Engineer: The target is a phosphopantetheine-binding protein from Actinomycetes, possibly one domain of it: MELKELTDLLRECAGVDEGVDLDGDVLDTPFDELGYDSLAVLQVTGVIERDHRIQLSDDTVAEATTPRLLLEFINEQLGAASAVRAA

The starting minibinder is: SSYYKIREEAIEAAANFLSLVKPSPEELEARIEKIRRLAKKFGDERFDIAADYYEEYLKELRQ

How does it sit?

Analyst: Every structure and binding outcome here is computed, not measured. The binder's first helix lays A13, F17, L20 and V21 against the target. Its second forms salt bridges with the target's E49, R50, D58 and D59, and its third covers the target's D37, S38, L39 and L42.

Engineer: On the second helix, E27 pairs with the target's R50, and R37 with its D58. Is E27->D with R37->K an upgrade or a downgrade?

Analyst: A predicted downgrade, so the start remains the working design. Both salt bridges disappear. The charges are conserved, so the shorter side chains probably lack the reach.

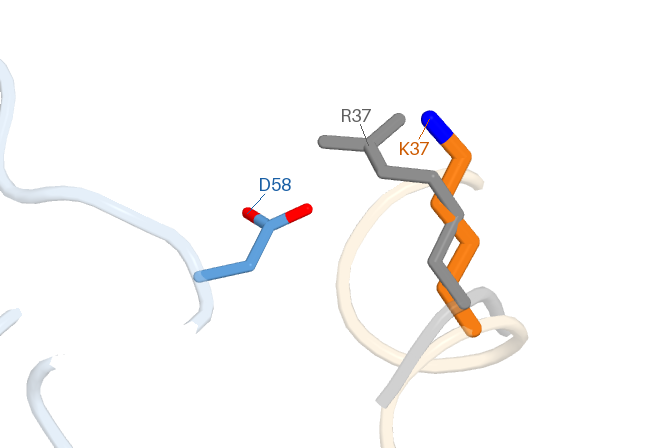
R37->K beside target D58, with the old side chain gray, the new one orange and the target's residues blue. Dashes in these pictures mark polar contacts in a single prediction; the text goes by what most predictions agree on, which may be fewer bonds.

Engineer: V21 rests on the target's V47 and R50, and F42 on its A62. Do V21->Y and F42->W weaken binding?

Analyst: No, predicted binding is about the same, and neither is kept. Y21 meets the target's G46 and R50, while W42 shifts to its V61. The larger residues seem just to trade contacts.

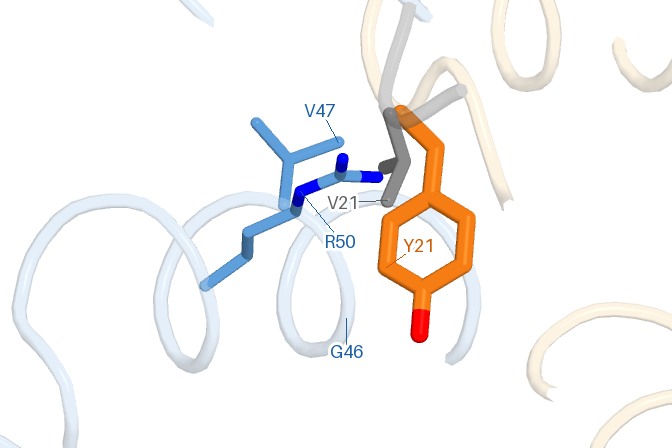
V21->Y beside target G46, V47 and R50.

Engineer: L38 lies against the target's D58, while K59, on the third helix, has no lasting contact. Would ordering L38->V with K59->E give me a better binder?

Analyst: Yes, a better one in the predictions, and it becomes the working design. V38 still meets the target's D58, against which R37 now also packs. E59 stays out of the interface, and the contacts don't reveal which change helps.

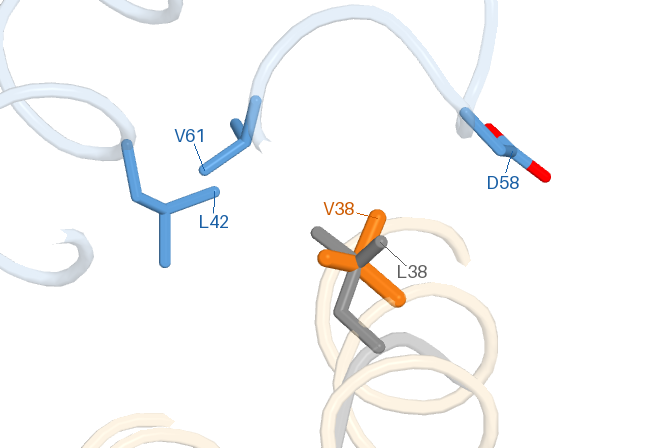
L38->V beside target L42, D58 and V61.

Engineer: F42 now touches the target's S38, V61 and A62, while R46 pairs with its D37 and leans on its L39. Is F42->L with R46->Q a step up or down?

Analyst: A step down, as modelled. Of those partners, the leucine keeps only A62, and Q46 merely grazes D37 and L39. Losing the salt bridge is a likely cost.

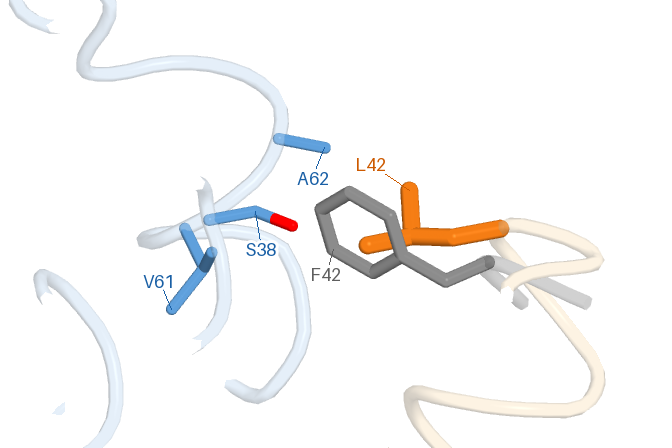
F42->L beside target S38, V61 and A62.

Engineer: Back at the bridges to the target's R50 and D58, do E27->D and R37->H make a weaker binder?

Analyst: Yes, far weaker by prediction, with no reliable bound structure. Aspartate is shorter and histidine mostly neutral, so both bridges may fail.

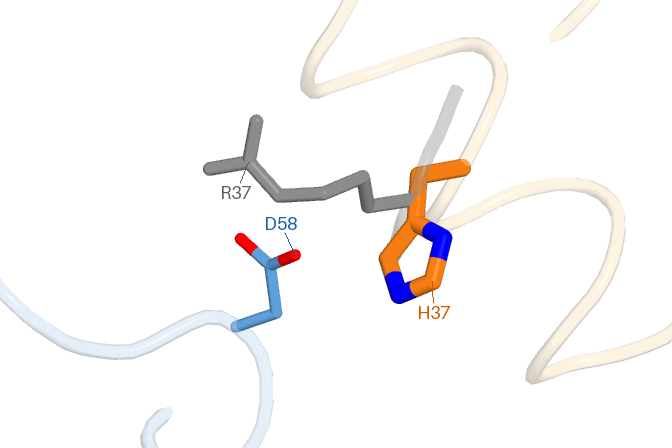
R37->H beside target D58.

Engineer: I35 touches the target's L42, and R46 its D37 and L39. Would I get a better binder from I35->F with R46->V?

Analyst: No, a much worse one is expected, and its placement is uncertain. The ring may crowd the interface, and valine cannot pair with a carboxylate.

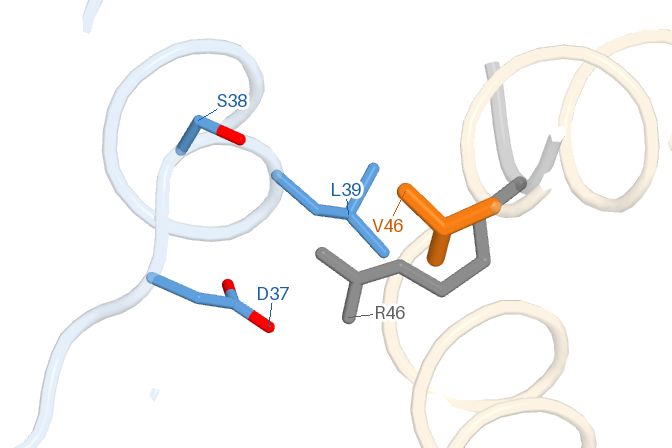
R46->V beside target D37, S38 and L39.

Engineer: F17 covers the target's G46 and V47. Is F17->I an upgrade or a downgrade when combined with R46->S, at the bridge to the target's D37?

Analyst: A large predicted downgrade, without a dependable binding mode. Giving up both a broad ring and a charge pair could explain it.

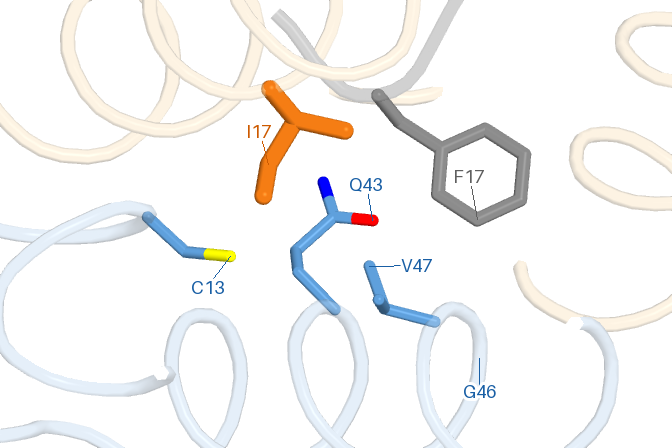
F17->I beside target C13, Q43, G46 and V47.

Engineer: Take that same ring, and loop residue K22, which just brushes the target's R50. Do F17->Y and K22->N weaken binding?

Analyst: No, computed binding is roughly unchanged, and the working design stands. Y17 still covers the target's G46, and N22 brushes its R50. Either aromatic ring seems acceptable over the glycine.

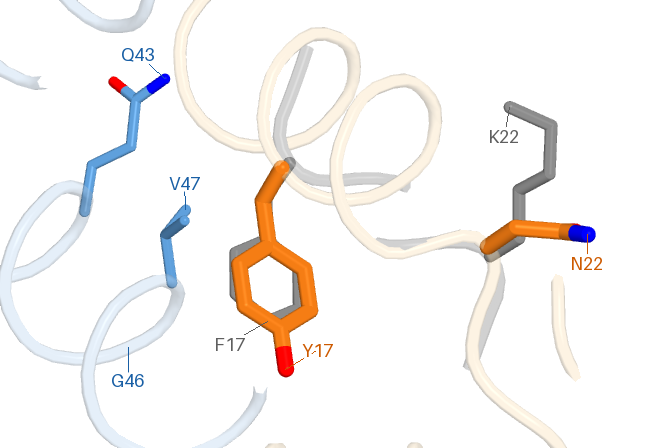
F17->Y and K22->N, with target Q43, G46 and V47.

Engineer: K34 pairs with the target's E49 and hydrogen-bonds to its L56 backbone, while R37 holds its D58. Would ordering K34->H with R37->N improve my binder?

Analyst: No, it is predicted to be far worse, with no trustworthy pose. This acidic patch probably needs long, positive side chains.

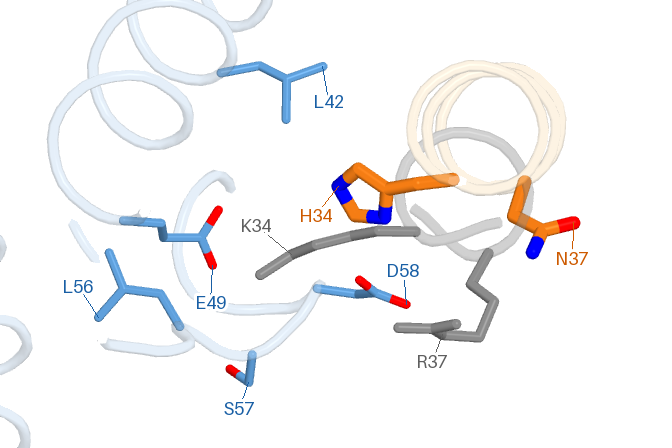
K34->H and R37->N beside target E49, L56 and D58.

Engineer: F42 contacts the target's S38, V61 and A62, and F47 its S38, L39 and L42. Is F42->L with F47->I an upgrade or a downgrade?

Analyst: A predicted upgrade, and both changes join the working design. The leucine keeps the target's V61 and A62, and I47 keeps the target's L42. Smaller side chains may fit together more easily, though the contacts alone don't explain the gain.

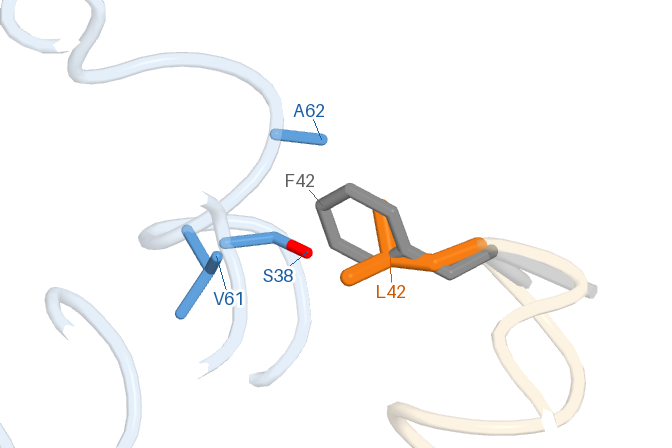
F42->L beside target S38, V61 and A62.

Engineer: E27 pairs with the target's R50, and V38 touches its D58. Do E27->R and V38->L make binding weaker?

Analyst: Yes, much weaker in the model. R27 hardly meets the target's R50, and L38 moves onto the target's L42 and V61. Repulsion between the arginines is plausible, but restoring leucine may also cost something.

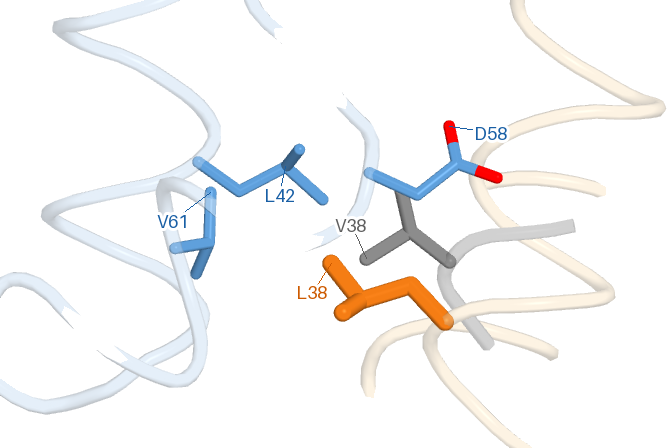
V38->L beside target L42, D58 and V61.

Engineer: R37 and R46 bridge to the target's D58 and D37, respectively. Would R37->E with R46->Q be a better binder to order?

Analyst: No, a worse one by prediction. Both bridges go, although Q46 still rests on the target's L39. E37 is probably repelled by the aspartate it faces.

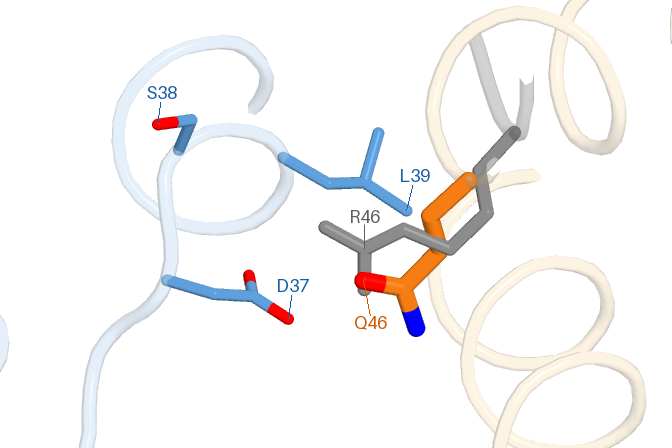
R46->Q beside target D37, S38 and L39.

Engineer: V21 sits against the target's V47 and R50, and R37 against its D58. Is V21->D with R37->N a step up or down?

Analyst: A long step down, as computed, with no convincing placement. Aspartate probably suits the nonpolar contact poorly, and asparagine lacks arginine's charge.

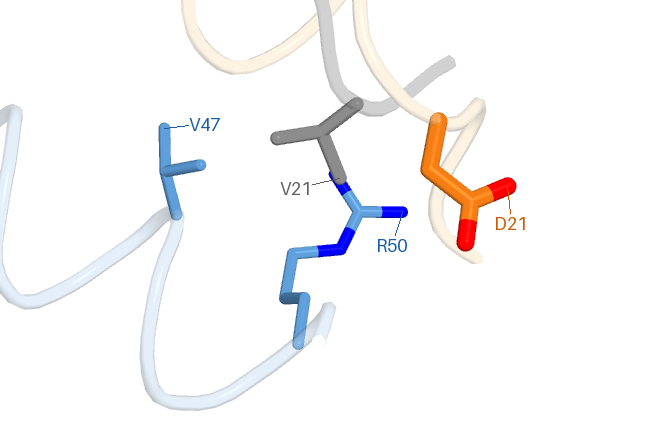
V21->D beside target V47 and R50.

Engineer: E27 holds the target's R50, and K34 its E49 and L56. Do E27->P and K34->Q weaken the binder?

Analyst: Yes, predicted binding falls sharply. Q34 keeps the hydrogen bond to the target's L56 backbone, but both salt bridges vanish. Proline may also disturb the second helix.

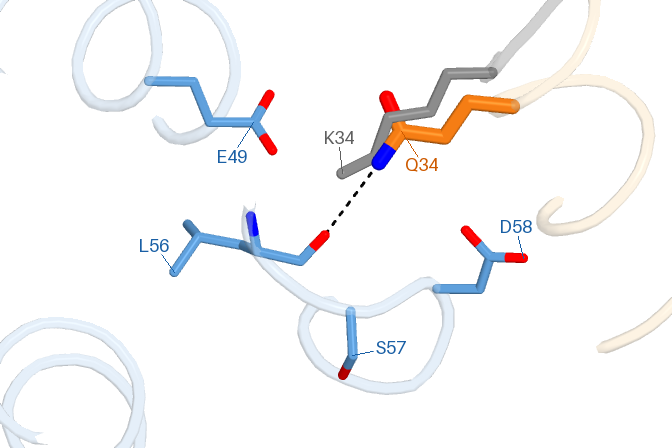
K34->Q beside target E49, L56, S57 and D58.

Engineer: N16, on the first helix, hydrogen-bonds to the target's C13 backbone, and loop residue D44 to its S38. Would ordering N16->T with D44->S give me a better binder?

Analyst: Yes, a better one is predicted, and this becomes the working design. T16 nestles against the target's C13, while S44 only skims its S38. The binder's R31 and A13 backbone gain hydrogen bonds to the target's Q43, which may outweigh those lost.

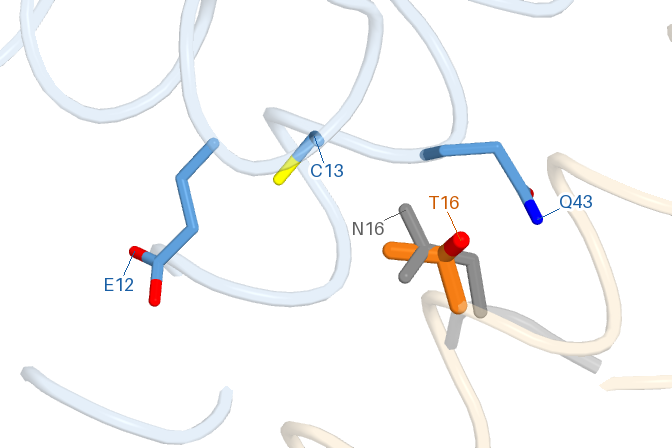
N16->T beside target E12, C13 and Q43.

Engineer: R31 and Y54 both hydrogen-bond to the target's Q43, and R31 also to its L42 backbone. Is R31->I with Y54->L an upgrade or a downgrade?

Analyst: A modelled downgrade. Neither new residue keeps steady contact, probably because nonpolar side chains cannot replace those bonds.

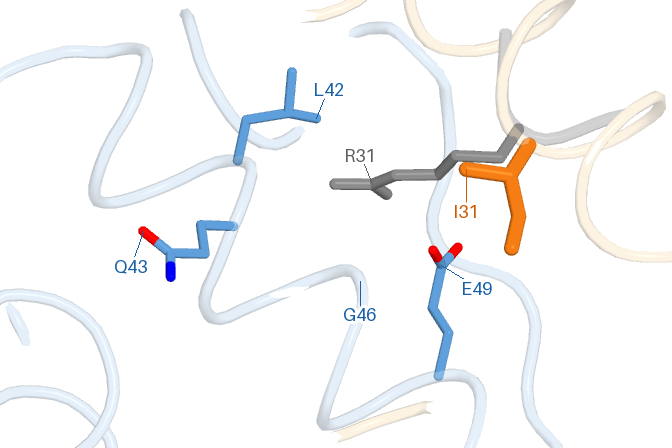
R31->I beside target L42, Q43, G46 and E49.

Engineer: With R31 bonded that way and R37 paired to the target's D58, do R31->L and R37->N weaken binding?

Analyst: Yes, greatly, in the predictions. L31 and N37 scarcely reach the target's L42 and D58. The first helix also sheds contacts, suggesting a wider loosening.

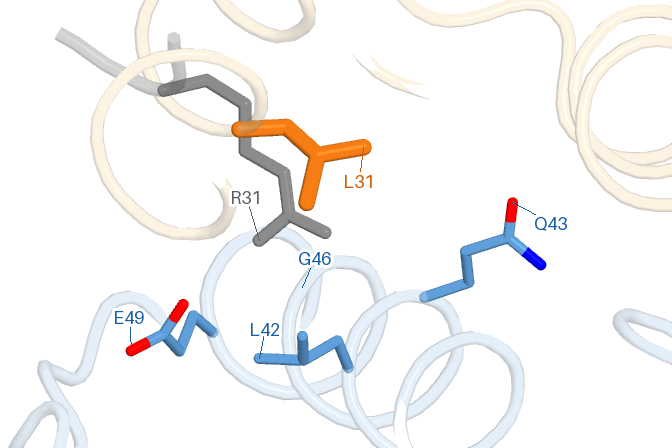
R31->L beside target L42, Q43, G46 and E49.

Engineer: I35 and I47 both touch the target's L42, and I47 also its S38 and L39. Would I35->V with I47->F give me a better binder?

Analyst: No, a far worse one is expected. Both positions keep their partners, so those contacts don't explain it. F17 loses the target's V47, and the binder's L42 loses the target's A62, hinting at a shifted fit.

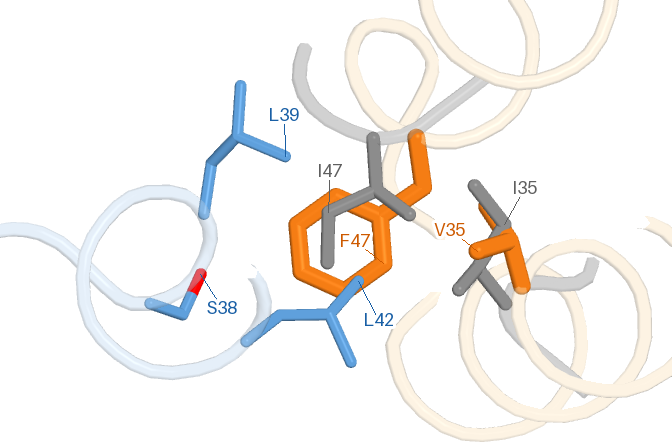
I47->F and I35->V beside target S38, L39 and L42.

Engineer: E27 still pairs with the target's R50, and V38 rests on its D58. Is E27->Y with V38->Y an upgrade or a downgrade?

Analyst: A large predicted downgrade. Y27 loses the salt bridge. Y38 packs more widely and hydrogen-bonds to the target's backbone at S57, D58 and V61, but apparently either fails to compensate or is too bulky itself.

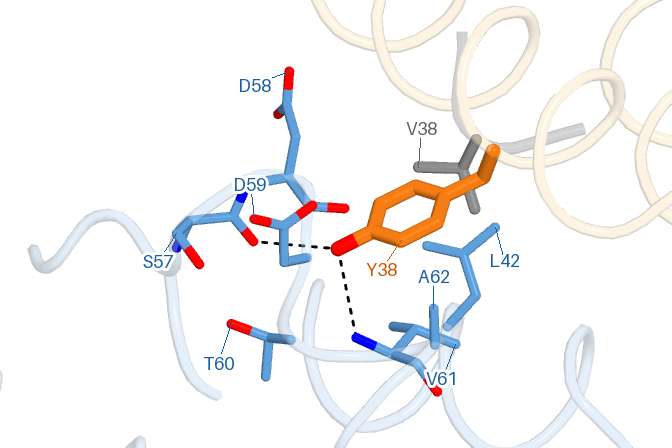
V38->Y beside target L42, S57, D58 and V61.

Engineer: Which design is best overall?

Analyst: The one carrying N16->T, L38->V, F42->L, D44->S, F47->I and K59->E. It has a confidently modelled interface and is predicted to bind far better than the start: SSYYKIREEAIEAAATFLSLVKPSPEELEARIEKIRRVAKKLGSERIDIAADYYEEYLEELRQ

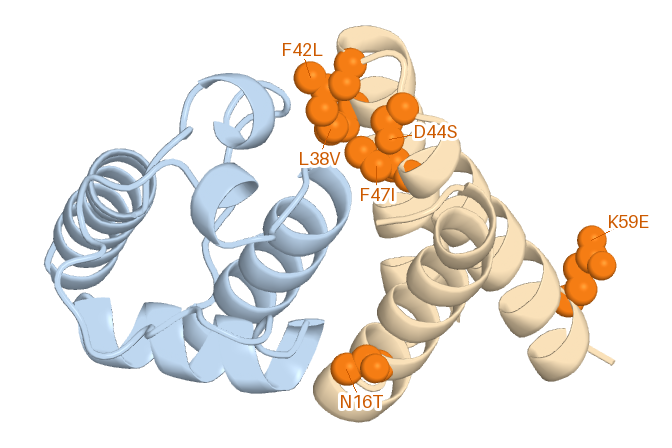
The final complex, with the target pale blue, the binder pale orange and side chains that differ from the start as orange spheres.

Engineer: What does this target want from a binder?

Analyst: The predictions favor long charged side chains around a nonpolar centre. The binder's E27, K34, R37 and R46 pair with the target's R50, E49, D58 and D37, respectively, while the binder's R31 and Y54 hydrogen-bond to the target's Q43. Every design replacing one of these fares worse, though changes come in pairs, so individual contributions are inferred.

For packing, the predictions favor a binder with an aromatic ring at 17, an uncharged residue at 21, and the moderately sized I35, V38, L42 and I47, along with T16 and S44 together. They argue against shortening, neutralizing or reversing those charged residues, making position 31 nonpolar, or putting rings at 35, 38 or 47.